The starting design is a 65-residue minibinder against the guanine nucleotide exchange factor MSS4. It lays its first strand alongside a strand of the target and rests its first helix on the neighbouring surface.

Target sequence: MEPAEQPSELVSAEGRNRKAVLCQRCGSRVLQPGTALFSRRQLFLPSMRKKPALSDGSNPDGDLLQEHWLVEDMFIFENVGFTKDVGNIKFLVCADCEIGPIGWHCLDDKNSFYVALERVSHE

Starting binder: GRLSDKEAFEILMEMMDEEFKDVPHYIYAIRKRGRIKISAKGELSEEIKERLEKLKERFERLLNQ

Co-folded model of the target and the binder:
């Protein structure tokens, strides 16, 4: 099987984000152009909306997402929030409207922060 | 000495994690252009609200020393 191609409109020849990364809800800038690396990695992110009160309780409320912007220093982010630890993970949220999760961080890998392409906008 | 923005944010995250490690509420530390705060979403019990306010006070005292 051939490996999946990178989305060329969003990813430079060096593997970096061509465009700014923005919150889908409020447009707050999360990352400047050129600051992250495209990474294909399967990560589970909870749904961005609250779980309905009437859910049957057996349905996982989130998505397995394959494409992420990898950020190697948390201080590269323009605007970001981090949840408390959830097991060995922190999730990332928009600093302005607090919508999320837009990203994922494993505590064992201190310098790797992932922002899901499907959970953000690019401009 | 004085804490850098990086040191202050890392300390806030540690304080949040220790204080609320078994709390089911959606609690997070936010950093935006030199502003650092702790926030929560959802319906919070009065106990959790009080613990958040106490944590904020402790953090502010640490920043002022």
């Amino acid at each position: 099987m051939e490996p999946a191609e990178q989305p060329s409109e969003l990813v430079s020849a060096e593997g970096r984000n061509r465009k700014a990364v923005l919150c889908q809800r409020c447009g707050s800038r999360v990352l400047q152009p050129g600051t992250a690396l495209f990474s294909r990695r399967q990560l589970f992110l909870p749904s961005m909306r609250k779980k309905p009160a009437l859910s049957d309780g057996s349905n996982p409320d989130g998505d397995l997402l394959q494409e992420h912007w990898l950020v190697e220093d948390m201080f590269i982010f323009e605007n970001v929030g981090f949840t408390k630890d959830v097991g060995n993970i922190k999730f990332l949220v928009c600093a302005d409207c607090e919508i999320g999760p837009i990203g994922w961080h494993c505590l064992d890998d201190k310098n790797s922060f992932y922002v899901a392409l499907e959970r953000v906008s690019h401009e | 000495g004085r804490l850098s923005d990086k040191e202050a944010f890392e300390i806030l995250m540690e304080m949040m994690d220790e204080e609320f490690k078994d709390v089911p509420h959606y609690i997070y530390a936010i950093r935006k252009r030199g502003r650092i705060k702790i926030s929560a979403k959802g319906e919070l019990s009065e106990e959790i609200k009080e613990r958040l306010e106490k944590l904020k006070e402790r953090f502010e005292r640490l920043l002022n020393q």

All structures here are computed, and every effect on binding is a judgement from a predicted interface, not a measurement.

The strands pair through backbone hydrogen bonds from binder I27, A29 and R31 to target K84, F82 and V80. On the helix, K6, F9, E10 and M13 cover a hydrophobic patch formed by the target's M74, F75 and F82. Further along, M16 lies against target K84, and D17 forms a salt bridge with target K90. Across the paired strands, binder Y28, I30, S39 and K41 gather around target E98, while K32 pairs with target D96. Each mutant is compared with the baseline, meaning the best design up to that point, and changes always refer to the binder.

D17K/F20Y is predicted to bind far worse than the starting design, and no reliable pose emerges. D17 hydrogen bonds to the backbone of target D85 and pairs with target K90, so a lysine here would plausibly trade attraction to K90 for repulsion. F20, which only grazes target K84, gains a hydroxyl at the same time, and the two effects cannot be separated.

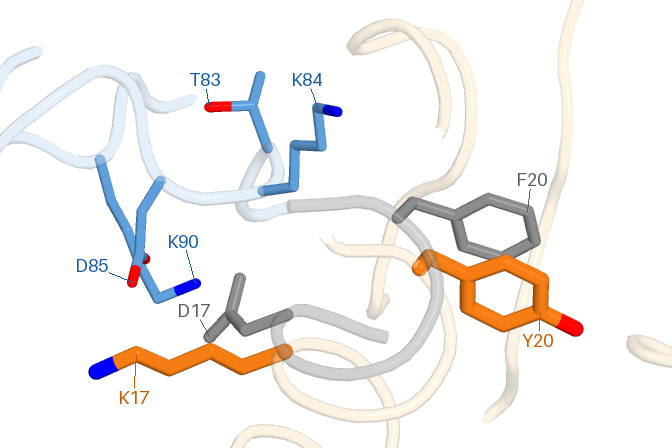
D17K/F20Y near target T83, K84, D85 and K90, with old side chains in gray, new ones in orange and target residues in blue. Here and below, any dashes link polar atoms that lie close in one sampled model; a bond that most other predictions lack is treated as absent in the text.

K41N/G42K ranks worse. The loop residue K41 rests on target E98 and hydrogen bonds to its backbone, whereas asparagine only brushes target K51 and A53. Position 42 makes no lasting contact either way, though replacing glycine may restrict the loop. The binder shifts and loses its strand hydrogen bond from I27 to target K84.

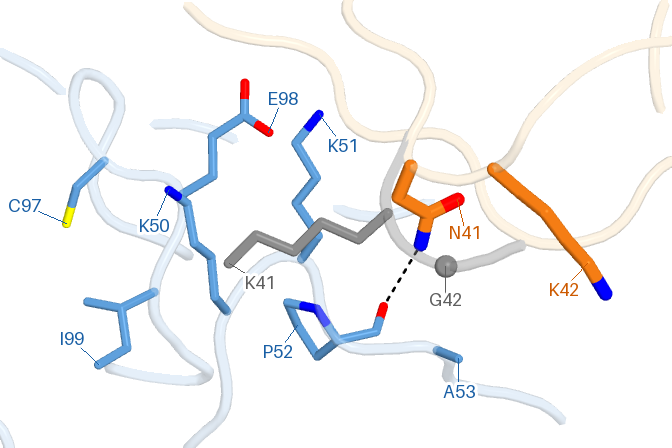
K41N/G42K beside target K51, P52, A53 and E98.

K6Y/Y26I is expected to reduce affinity sharply. K6 lies against target F75 and Y26 against target T83, and neither replacement keeps that packing. The new tyrosine merely skims target M74, F75 and N111, and the isoleucine has no steady partner. Putting an aromatic ring near a hydrophobic patch does not guarantee that it will settle there.

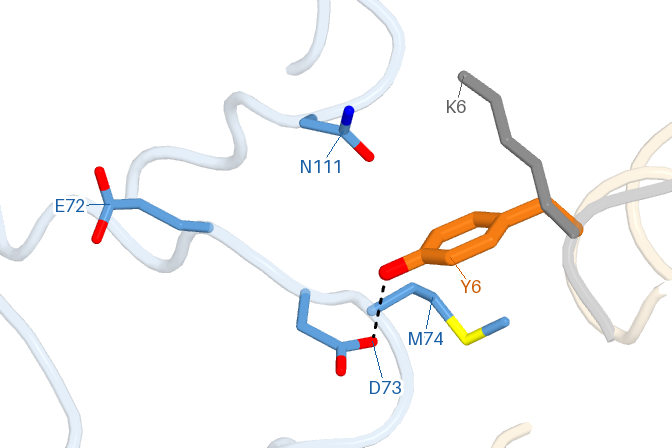
K6Y near target E72, D73, M74 and N111, with the old binder overlaid on the new pose.

With Y28W/R31I, the design is predicted to bind worse. Tryptophan keeps the contacts with target T83 and E98 but lets go of V93. Isoleucine preserves the strand pairing and packs against target M74, F75 and V80, but cannot supply arginine's hydrogen bond to the F77 backbone. Nearby, binder I30 loses its packing on target E98, and K32 its packing on N79 and D96, which may outweigh the hydrophobic gain.

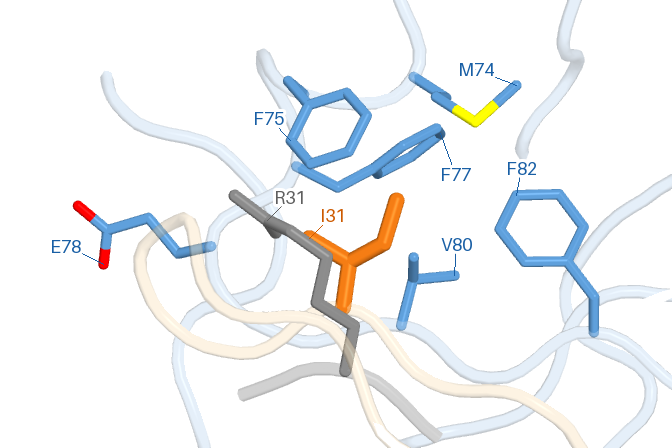
R31I among target M74, F75, F77 and V80.

E10M/Y28W is expected to enhance affinity and becomes the baseline. Glutamate at helix position 10 touches target M74, while methionine reaches both M74 and F75. A flexible, uncharged side chain probably suits that greasy patch better than a carboxylate. W28 this time keeps all of tyrosine's partners, target T83, V93 and E98, including the hydrogen bond to E98. The gain comes even though binder R31 and K41 lose their hydrogen bonds to the target backbone.

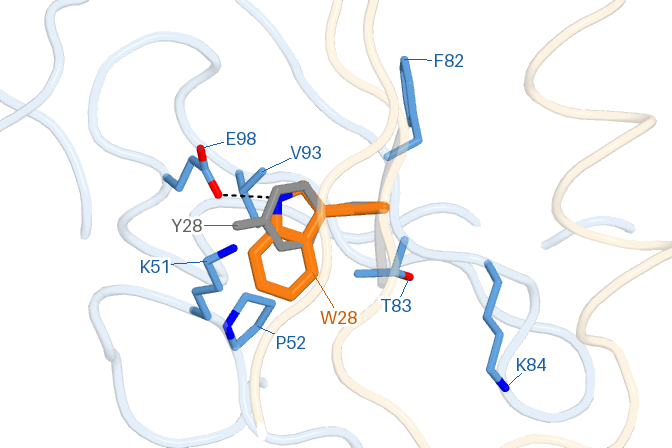
Y28W with target T83, V93 and E98 around it.

H25G/A29T ranks far worse than this new baseline. Position 25 hardly touches target K84 before or after, and T29 retains the backbone bond to target F82. The losses appear elsewhere, as binder M16 leaves target K84 and both W28 and I30 stop packing on target E98. A branched threonine may crowd the paired strands, or glycine may loosen the preceding loop.

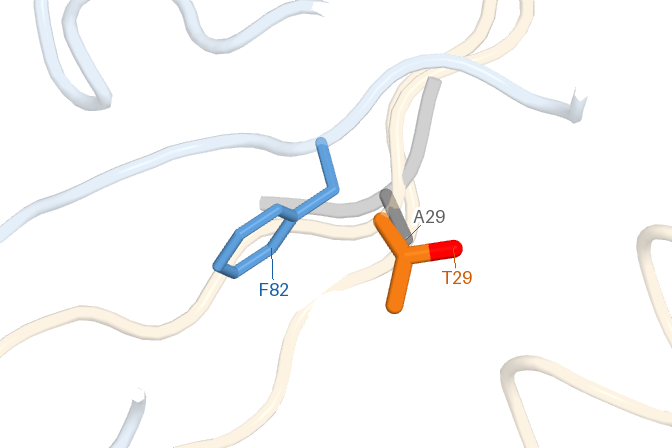
A29T next to target F82.

F20N/I27A is predicted to be strongly deleterious, leaving no dependable pose. F20 has only marginal contact with target K84, and I27 bonds to it through the backbone, which alanine could also do. The interface contacts therefore explain little. Both changes remove hydrophobic bulk that may hold the binder's helix against its own strand.

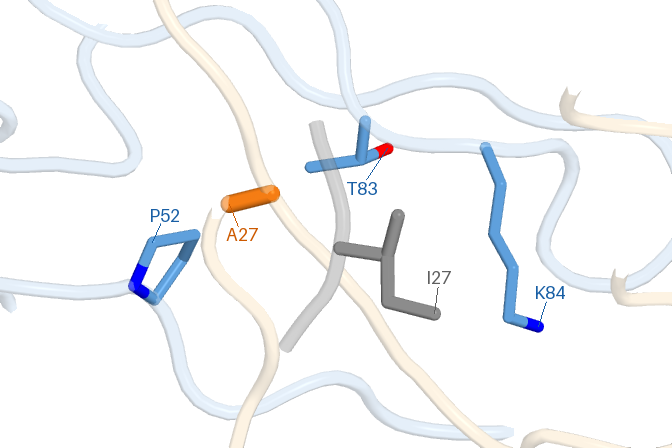
I27A near target P52, T83 and K84, with the mutant overlaid on the baseline pose.

A29T/R58E is also predicted to diminish binding greatly, again without a trustworthy pose. R58 sits on the second helix and has no steady target contact, so its charge reversal would presumably act indirectly. A29, bonded to target F82 in the middle of the strand pairing, is the more obvious suspect.

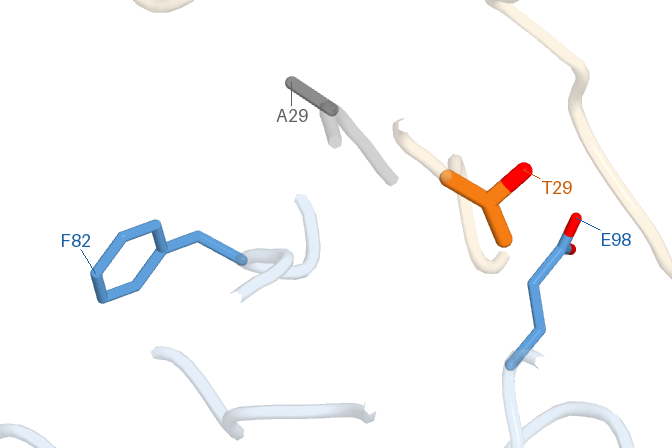
A29T near target F82 and E98, with the mutant overlaid on the baseline pose.

For V23Y/A29T, the prediction is much weaker binding. The loop loses its backbone hydrogen bond from position 23 to target K84. T29 now packs on target V80, G81 and A95, while binder W28 takes over the backbone bond to F82, suggesting that the strand has slipped out of register. In the shifted pose, M10 comes off target M74 and F75.

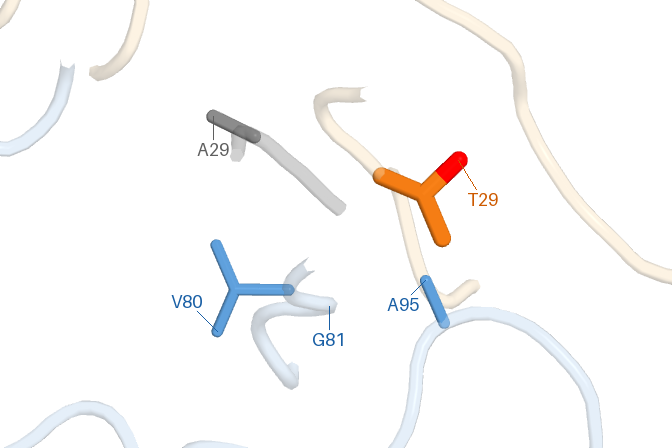
A29T beside target V80, G81 and A95, with the old binder overlaid on the new pose.

W28Y/R31I is predicted to be neutral, and the baseline stays. Tyrosine packs on target F82, T83, V93 and E98 but makes no hydrogen bond to E98. I31 adds packing on target M74 and V80, while M10 loses F75 and I27 loses its bond to K84. Gains and losses apparently cancel. Matching the baseline without tryptophan hints that M10 matters more than W28 in the earlier improvement.

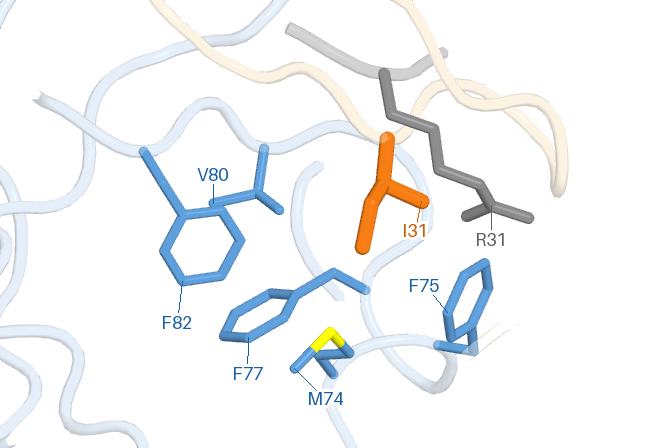
R31I against target M74, F75, F77 and V80.

I30A/R31I ranks far worse. I30 packs on target A95 and E98, whereas alanine makes only glancing contact with V80, G81 and A95. I31 spreads over the hydrophobic patch, but the binder moves, and K6, M10 and M13 each lose packing there. Since R31I is tolerated in the previous mutant, the missing bulk at position 30 is the likelier cause.

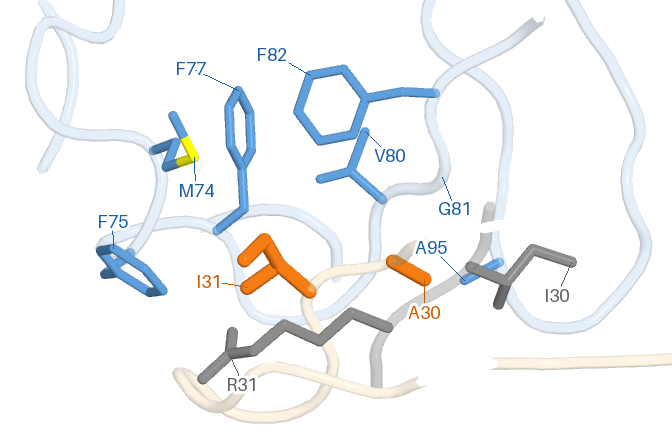
I30A/R31I with target M74, F75, V80, G81 and A95.

H25W/K41Q is predicted to boost binding, so it is carried forward as the baseline. Histidine only grazes target K84, but the larger tryptophan packs on target T83, V86 and P101, and binder F20 now settles against K84. Position 41 is peripheral on both sides of the change, with lysine brushing target K51 and glutamine brushing R49, P52 and E98. The new surface covered by W25 is the most plausible explanation, although removing a positive charge near target R49 and K51 could help too.

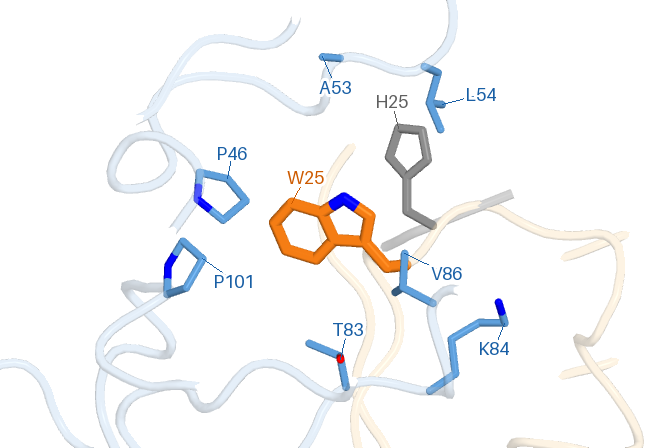
H25W alongside target T83, K84, V86 and P101.

Y26L/A40W is expected to lower affinity substantially. Y26 by now only skims target P52, and the leucine packs on K84 instead. W40 makes a backbone hydrogen bond to target K51, where alanine has no steady contact. These additions come with losses on the helix, as M16 leaves target K84 and D17 loses its hydrogen bond and packing with D85.

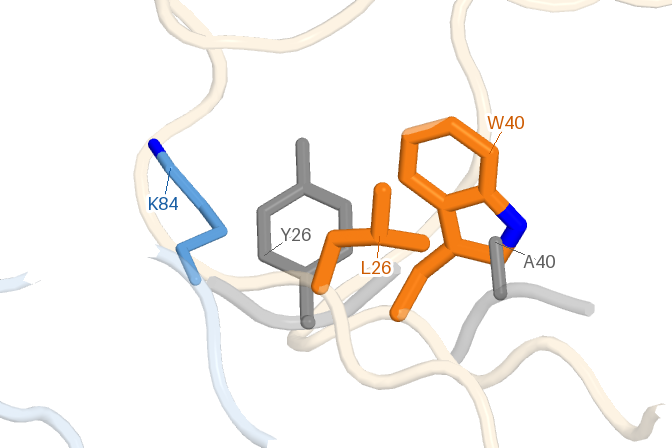
Y26L/A40W with target K84, the old binder overlaid on the new pose.

D17N/A29T is predicted to bind far worse. Asparagine removes the like-charge pairing with target D85 and hydrogen bonds to it, but gives up the salt bridge to K90. T29 packs on target A95 and loses the backbone bond to F82. The pose shifts, pulling M16 and F20 off target K84. Every mutant containing A29T has fared badly, which implicates threonine, though it never appears alone.

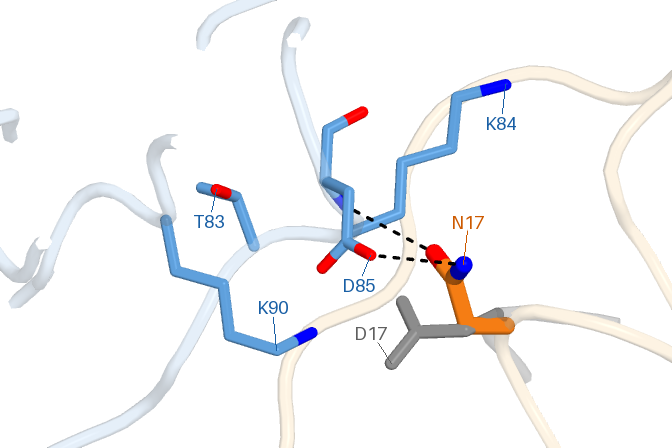
D17N near target K84, D85 and K90.

M13F/A40W is predicted to be highly deleterious. M13 bridges target M74 and F82, while the stiffer phenylalanine keeps F82 and exchanges M74 for K90. W40 scarcely reaches target K51, and the binder shifts. M16 and D17 lose the same contacts with target K84 and D85 as in the other A40W mutant, so bulk at position 40 may be the shared problem.

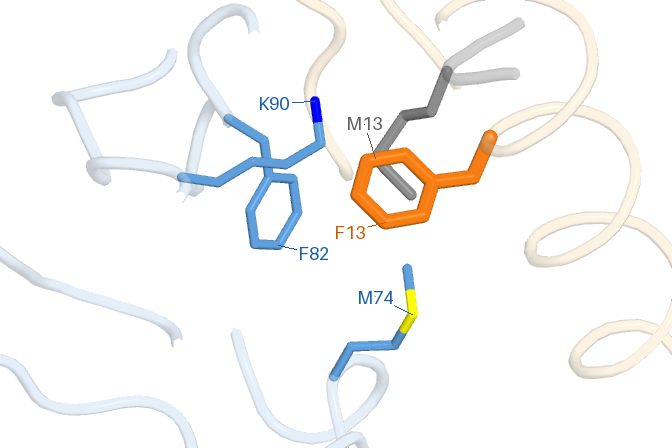
M13F among target M74, F82 and K90.

M16Q/I27Q ranks far worse and yields no credible pose. M16 packs on target K84, and I27 pairs with that residue's backbone. Glutamine could in principle keep the backbone bond, so the trouble may lie in making both of these hydrophobic side chains polar and unsettling the binder's own packing.

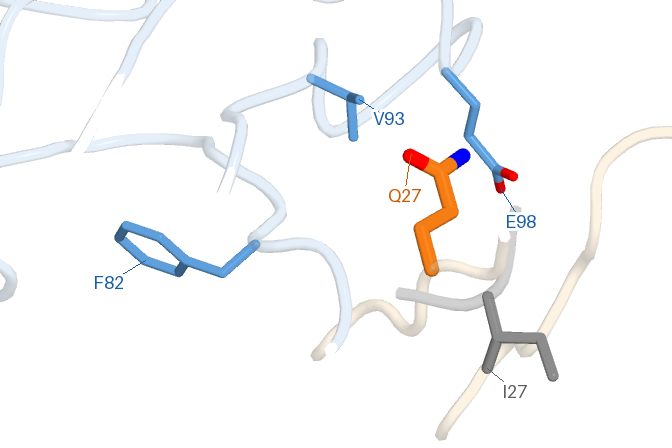
I27Q near target F82, V93 and E98, with the mutant overlaid on the baseline pose.

The best design overall is E10M/H25W/Y28W/K41Q. It ranks far better than the start and has a confidently predicted interface, in which binder K37 also forms a salt bridge with target E98.

Final binder: GRLSDKEAFMILMEMMDEEFKDVPWYIWAIRKRGRIKISAQGELSEEIKERLEKLKERFERLLNQ

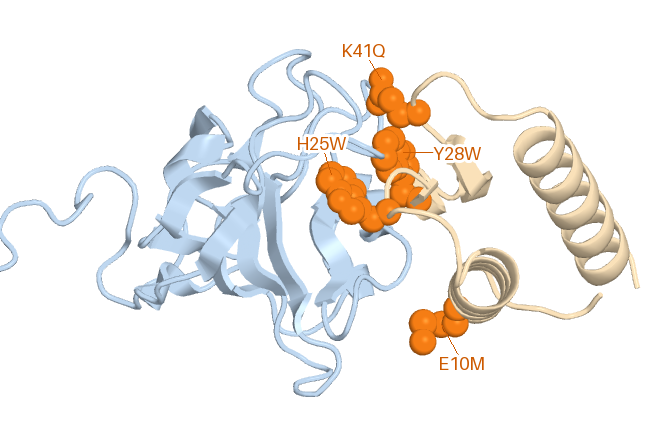
The final complex, with the target in pale blue, the binder in pale orange and the side chains that differ from the start as orange spheres.

The predictions favor a binder that keeps its strand in register with target V80, F82 and K84 through positions 31, 29 and 27. Along that strand they favor isoleucine at 27, an aromatic ring at 28 over target T83 and V93, a small alanine at 29, and isoleucine at 30 against target A95 and E98. The target's M74/F75/F82 patch appears to want hydrophobic cover, supplied by F9 and flexible methionines at 10 and 13. Around target K84, the preferred arrangement has M16 and F20 on the helix and a large aromatic at 25 reaching V86 and P101. The accompanying charge pairs are binder D17 with target K90, K32 with D96, and K37 with E98.

Because the changes come in pairs, the cautions are inferences. They are to avoid threonine at 29, tryptophan at 40, loss of the acid at 17, and smaller or polar residues at 16, 20, 27 and 30. Added contacts tend to be favored only when the strand pairing and the helix stay in place.